# A nanobody against an Arthrobacter DUF4166 protein

The target is a DUF4166 domain-containing protein from Arthrobacter. Its binding site is largely nonpolar and combines a short helical stretch with nearby strands and loops.

Target sequence: MSGIYREVLGSAFDRLRPELRDYFSLPVGAVGTGTGTFARAGCPRPALRPLMRAVPLRGAFFGDYGEQVPFSIENRAHRDAAGRPALTAVRTFRFPSATRIFEDTTTLVAPGRLQDALGTGRRLVTGLALSPRADGALVMDSFGAALHLGPVRVPLPGPVGASARVVQWWDAASGRFRISAEVRQRQLGTVFVYDGAFDYAVG

Starting nanobody sequence: QLQLVESGGGLVQAGGSLRLSCTASGSYHALGWFRQGPGKEREFVAYIFRSSDDGYYADSVKGRFTISRDNAKNTLYLQMNSLKSEDTAVYYCAALRARGGLPLFVWGKGTRVTVSS

Computed backbone of the complex, before any changes:
């Protein structure tokens, strides 16, 4: 059975680097783990950090910022309660003064459609668009963010909403995976980043 | 419903000063100012929490602008000194209400500031 990323990308999945194809093909029931270091992580603009701390979105964005931040990741491929294939990722950021969790579940909610739900309660929900880059990297762009409160969906307006771009690639020179993420709120600018390198293994 | 009404915009020479006001019709966690210059995206200027007198500023305005509030009048102020032509914009008041992890932004209609050189 093909993974959720192959389902959405179709033939474009084969344009990814082989190492990324393996990364994005975690079988249902399997677990991948990794460790690495972010060159920078968190809310890079000092003036926005108090605001980020005041908006309680547990297990998602936070107001910390650091450089050379150790992290680990655990990916679990599974099926949700409705039987839909999904991937849950838990990223642990180890700042000198605090450990922070960034967690999400990406679900194939319909043919060709991925949904990403962020935070401990999975209340921040967005669509994901996937595209290969010419060098075999994967670009992931979020769109259509909303807050889910039980059955009630509260859309976040496009002009004032936030969007993320995540690029993941293989660095052949170092033999490591690389990831770069930027979250922008249209009026505030960049509110959250992480970029760095990691090792990864399945099993 | 929370409503925000801005005032105080106008035409001013570079180096001059203006004071913007924003009156809120209800409660909020934070109030702030944003601006949109010609052909640009709306950008952050300054904000303040209801519970604190500490203001937070974009780097481009730090030291020149001062945000404050009058709780009795439920009014937010932006004192803009040493104005530059790049400060020309429509200035919007914005409120953040965060209840149960739900961030709600409310915007005013804006007030125009034009800085002539």

Every structure and binding outcome here is a computational prediction, not a measurement. Numbering is sequential along each chain and follows no antibody scheme. Each variant is made from and compared with the working design, the best so far.

## The face against the target helix

What happens to affinity when Y to S at position 56 is introduced into the binder?

Predicted affinity falls sharply. Binder Y56 rests against target P50, and with serine no reliable binding pose emerges. Serine is probably too small to cover the proline ring.

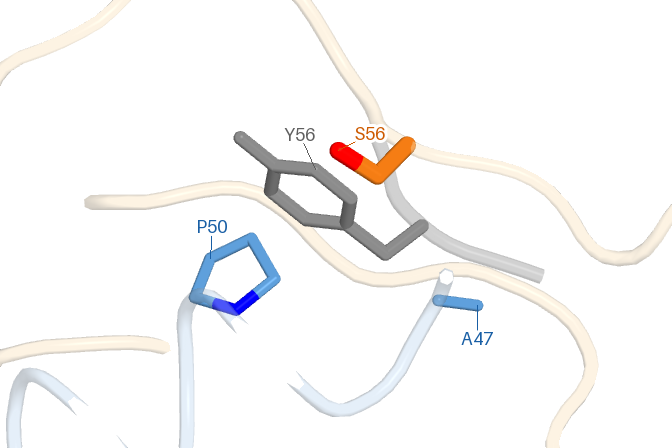
Y to S at position 56, with the old side chain gray, the new one orange, and target A47 and P50 blue. These views use one predicted model apiece and draw its polar contacts as dashes; a bond that most other predictions lack is treated as absent in the text.

I only have budget for variants that improve binding. Does Y to I at both positions 47 and 56 qualify?

It doesn't; predicted binding drops steeply, with no dependable pose. Binder Y47 hydrogen-bonds to the backbone of target A47 and L51 and presses against L51. Isoleucine's side chain cannot form those bonds, though either replacement could contribute.

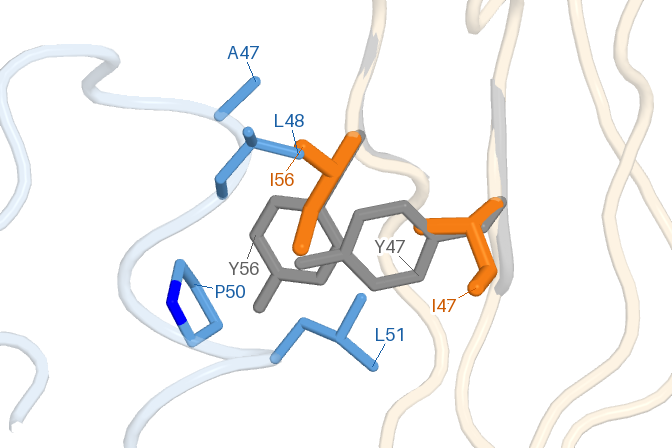
Y to I at positions 47 and 56, overlaid on the earlier pose beside target A47, P50 and L51.

Is H to L at position 29, with F to M at position 49, an improvement?

Yes, a predicted improvement, and it becomes the working design. Neither residue at binder position 29 touches the target consistently. Binder F49 meets target P50, L51 and A54, whereas M49 keeps only L51, and binder Y47 gains packing against target A47. Flexible methionine may let the tyrosine settle, but neither replacement is tested alone.

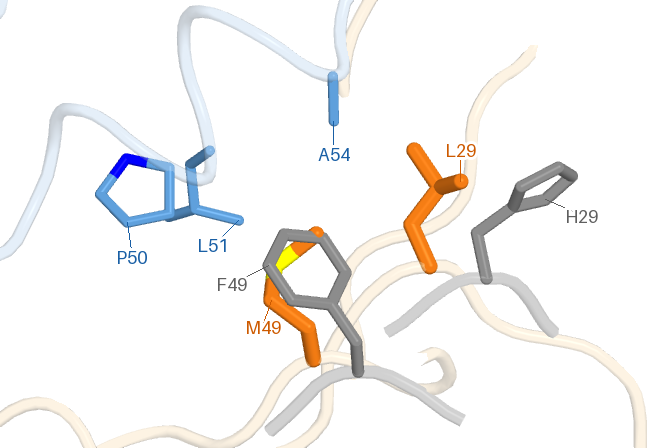
H to L at position 29 and F to M at position 49, with target P50, L51 and A54.

Does Y to F at position 47, with F to Q at position 105, make a tighter or a looser binder?

Much looser in the prediction, with no settled pose. Binder position 47 loses the hydroxyl that bonds to the backbone of target A47. Glutamine also removes the F105 ring that lies against target Q185, Q187 and L188, so both losses may matter.

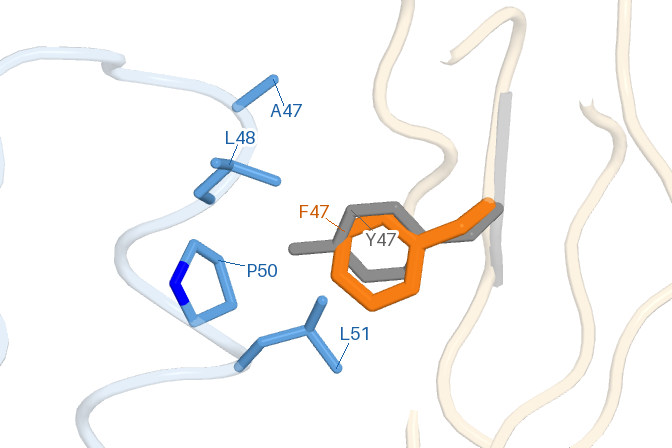
Y to F at position 47, overlaid on the earlier pose beside target A47 and L51.

How does affinity respond to Y to N at position 47 and G to A at position 100?

Computed affinity falls steeply, and no trustworthy pose remains. Asparagine can hydrogen-bond but is probably too short to reach target A47 as tyrosine does. Binder G100 only grazes target R123, L147 and L149, leaving alanine's part unclear.

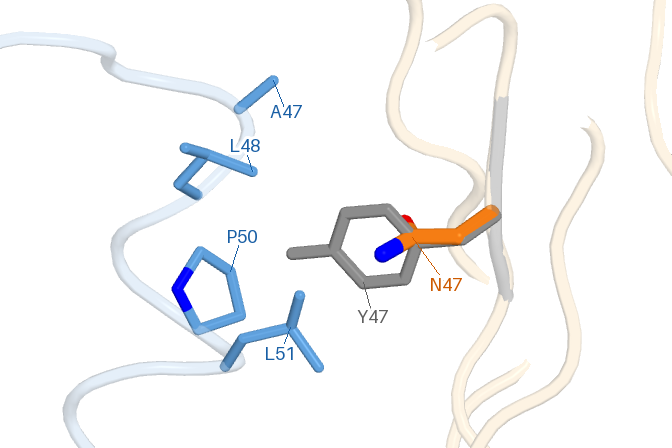
Y to N at position 47, overlaid on the earlier pose beside target A47 and L51.

Does M to F at position 49, with G to E at position 101, earn a place in my budget?

It doesn't; modelled binding goes down. Binder F49 regains target P50 and A54, and binder W107 picks up target P159, so extra contacts need not help. Binder G101 skims target V55, P56 and R123, while E101 skims only R123. Phenylalanine may fit less well, or a charge may suit this mostly nonpolar patch poorly.

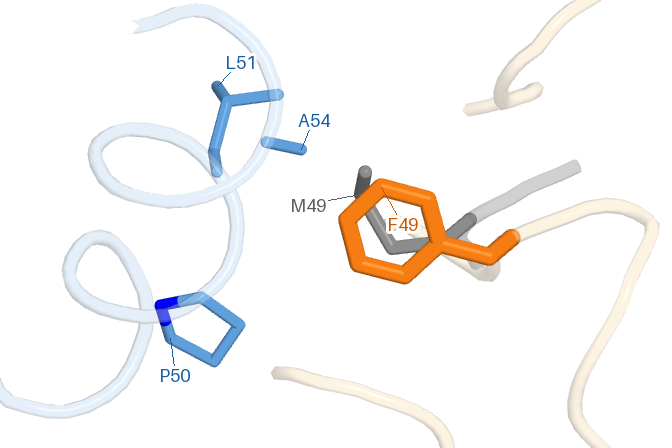
M to F at position 49, with target P50, L51 and A54.

Is Y to F at position 47, with R to K at position 99, an improvement?

No, it is a large predicted step backward, without a reliable pose. Lysine keeps the charge of binder R99, which only brushes target L147. Suspicion therefore falls on the lost bond from the Y47 hydroxyl to target A47.

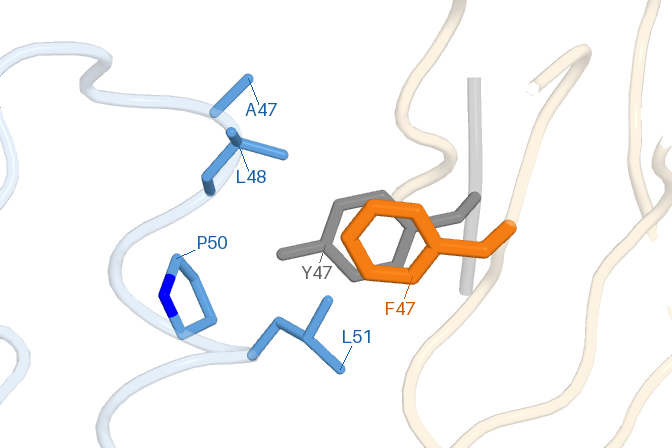
Y to F at position 47, with target A47 and L51.

Is binding tighter or looser with Y to M at position 47 and G to Y at position 100?

It is predicted to be far looser, and the pose is unresolved. Methionine cannot reproduce tyrosine's bond to target A47. Replacing binder G100 with a bulky ring could also crowd the loop near target R123 and L147.

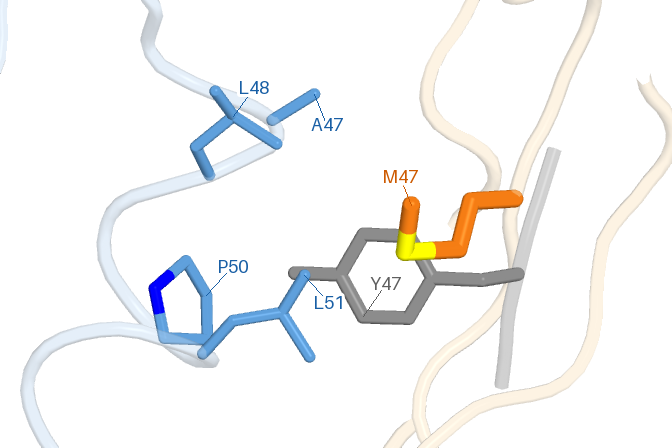
Y to M at position 47, with target A47 and L51.

## The CDR3 loop and the neighboring binder face

What happens to affinity with L to I at position 96 and A to N at position 98?

Predicted affinity rises, and both replacements carry forward. Binder I96 keeps leucine's contact with target L51, while N98 reaches target V55, where alanine has no lasting contact. Binder F44 loses target A47. The added reach may explain the gain, although isoleucine's shape could contribute.

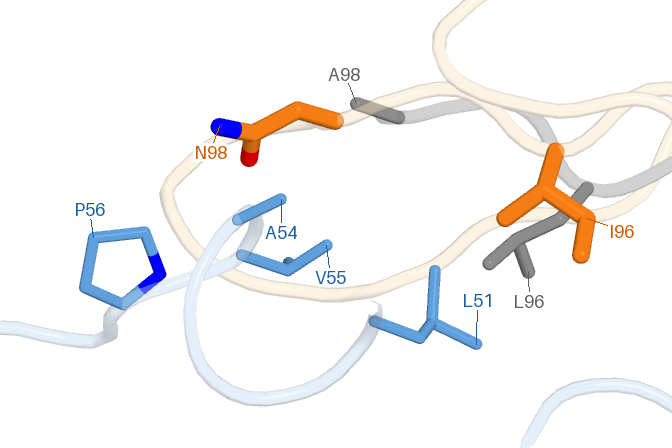
L to I at position 96 and A to N at position 98, with target L51 and V55.

Does P to R at position 103, with L to I at position 104, qualify for my budget?

It doesn't; expected binding plunges, leaving no convincing pose. Binder P103 sits against target V55, while L104 hardly reaches target L156. Arginine plausibly costs both a nonpolar contact and the loop shape that proline imposes.

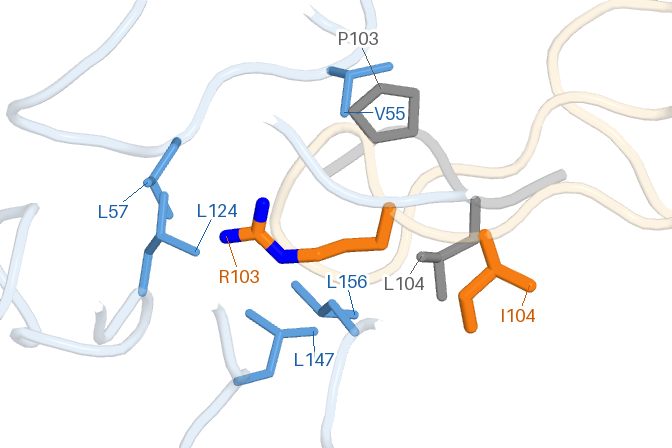
P to R at position 103 and L to I at position 104, overlaid on the earlier pose beside target V55 and L156.

Is Y to M at position 47, on its own, an improvement?

No, it is a major predicted setback, with no dependable pose. This variant isolates binder Y47. Its bonds to the backbone of target A47 and L51, together with its packing against L51, appear to anchor the binder.

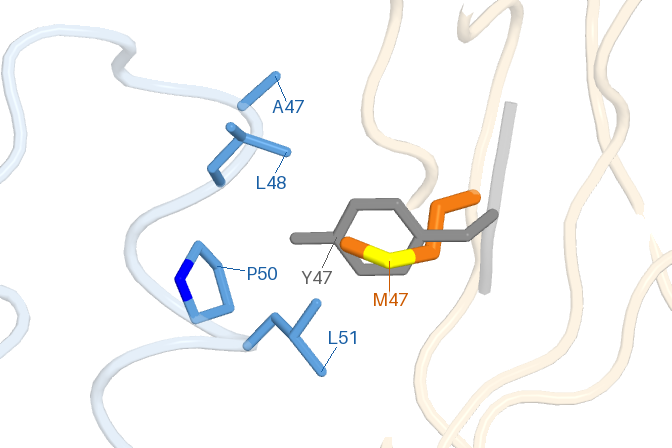
Y to M at position 47, with target A47, P50 and L51.

Do G to A at position 101 and F to Y at position 105 make binding tighter or looser?

Looser, as modelled. Binder A101 firms up glycine's faint contact with target L57, and N98 gains target P56. Binder Y105 hydrogen-bonds to target Q185 and adds V160 and Q187, but loses phenylalanine's contact with L188. That loss or reduced loop freedom may outweigh the gains; the contacts do not settle it.

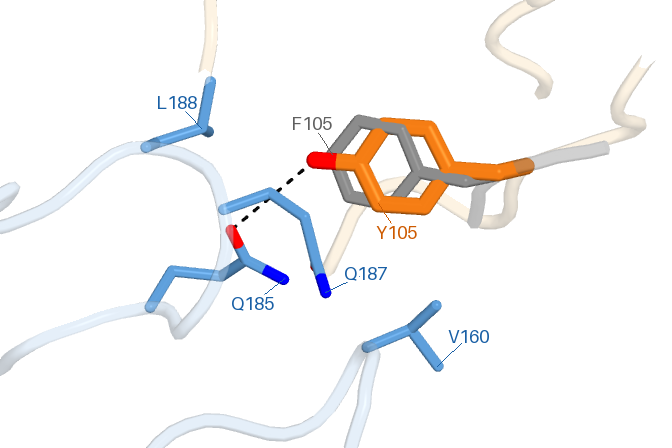
F to Y at position 105, with target V160, Q185, Q187 and L188.

What does R to L at position 99 do to affinity?

Computed affinity rises, and L99 joins the working design. Binder R99 only skirts target L147 and V154, whereas leucine nestles against L147. Matching a nonpolar side chain to a nonpolar surface likely helps, even though binder P103 loses target V55.

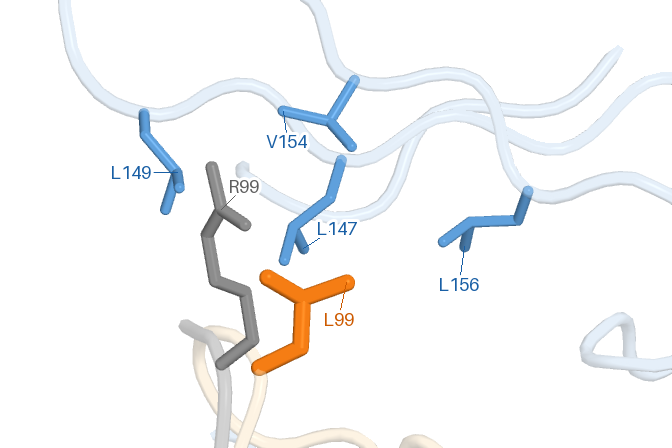
R to L at position 99, with target L147, L149, V154 and L156.

Is Y to N at position 56, with L to I at position 104, worth my budget?

It is; predicted binding goes up, and both replacements stay. Binder N56 keeps target A47 but releases P50, and position 104 loses its faint touch on target V160. Meanwhile, binder Y47, M49 and P103 gain packing against target A47, P50 and V55, respectively.

M49 may take over covering P50, which could explain why asparagine is accepted here while serine fares badly in the starting design. Neither replacement earns sole credit, but tolerance of I104 points to R103 as the earlier problem.

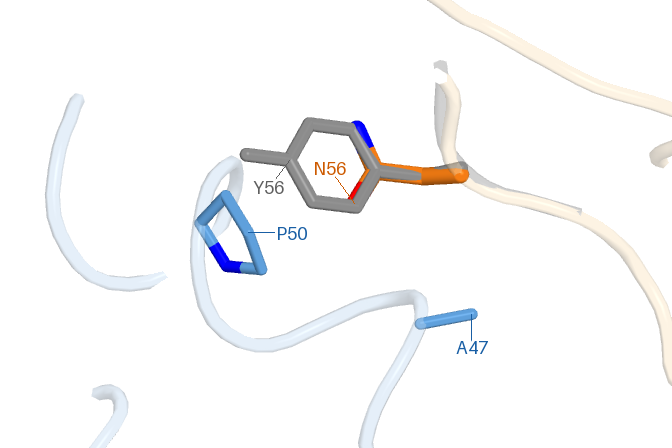
Y to N at position 56, with target A47 and P50.

## The target's nonpolar strand surface and helix

Is Y to I at position 47, with G to F at position 101, an improvement?

No, predicted binding is far worse, and the binder adopts a different pose. Binder I47 meets target V152 instead of the helix. Where G101 brushes target V55, P56 and L57, F101 lies among target F61, L124, A145, S163, A164 and V183. This packing apparently cannot make up for the lost tyrosine.

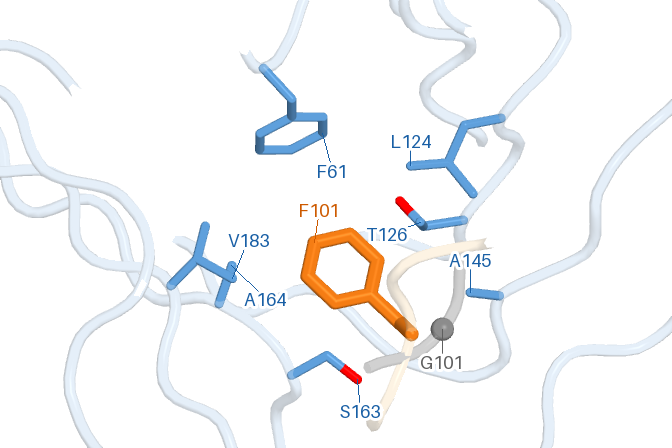
G to F at position 101, with the old binder overlaid on the new pose beside target F61, L124 and V183.

Does L to W at position 102 give a tighter or a looser binder?

Neither; predicted affinity is about the same, and leucine stays. Both side chains contact target L147 and L156. Tryptophan trades target L124 for F61, A162 and Q185, while binder E41 loses packing against target R186. The gains and losses may cancel.

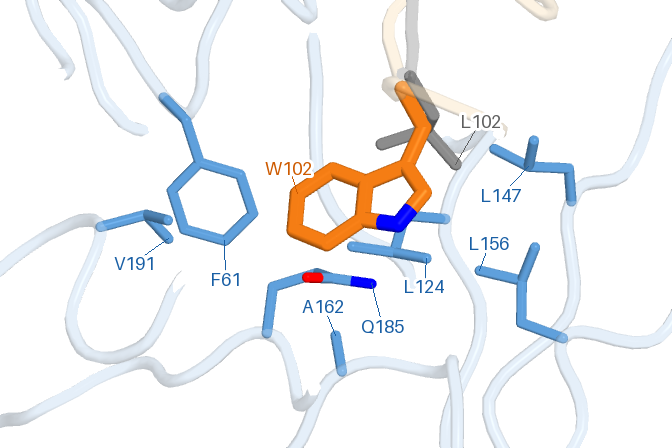
L to W at position 102, with target F61, L124, L147 and L156.

What happens to affinity with Y to I at position 47 and I to M at position 96?

Modelled affinity falls sharply, with no reliable pose. Binder Y47 and I96 both lean on target L51. Losing tyrosine's bonds to the target backbone is the likelier cause, though methionine may add to it.

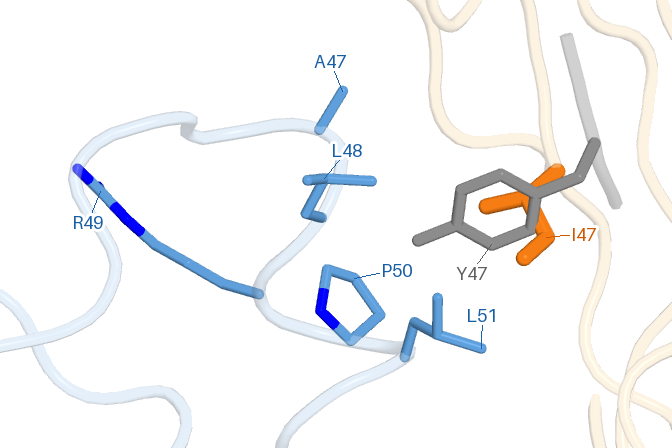
Y to I at position 47, with target A47, P50 and L51.

## The whole interface

The best design carries L29, M49, N56, I96, N98, L99 and I104, and is predicted to bind far better than the start, with a confidently modelled interface.

Its sequence: QLQLVESGGGLVQAGGSLRLSCTASGSYLALGWFRQGPGKEREFVAYIMRSSDDGNYADSVKGRFTISRDNAKNTLYLQMNSLKSEDTAVYYCAAIRNLGGLPIFVWGKGTRVTVSS

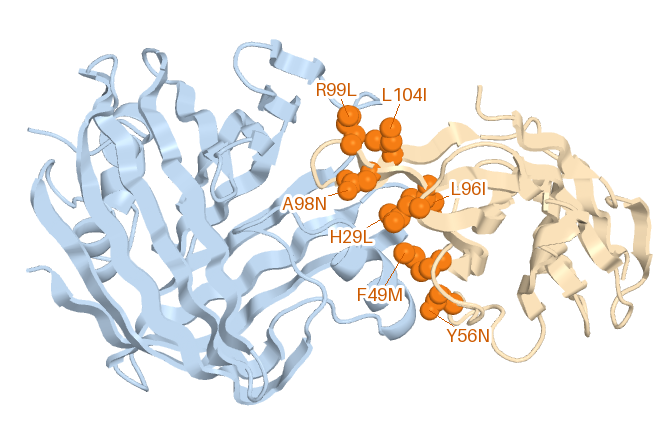
The final complex, with the target pale blue, the binder pale orange, and side chains that differ from the start as orange spheres.

At the target helix, the predictions favor tyrosine at binder position 47, whose ring and hydroxyl engage target A47 and L51. Around it they favor nonpolar M49 and I96 against target L51, N56 beside target A47, and N98 against target V55, although each arrives with a second replacement.

Along CDR3, they favor leucine at position 99 against target L147, leucine or tryptophan at 102, proline at 103, and phenylalanine at 105 against target Q185 and L188. Binder F34, F44 and W107 meet the target's Q187 and L188 region, and binder E41 forms a salt bridge with target R186, but no variant tests these positions.

Above all, the predictions argue against replacing binder Y47. They also disfavor serine at position 56 and, on paired evidence only, arginine at 103, glutamine or tyrosine at 105, and larger residues in place of G100 and G101.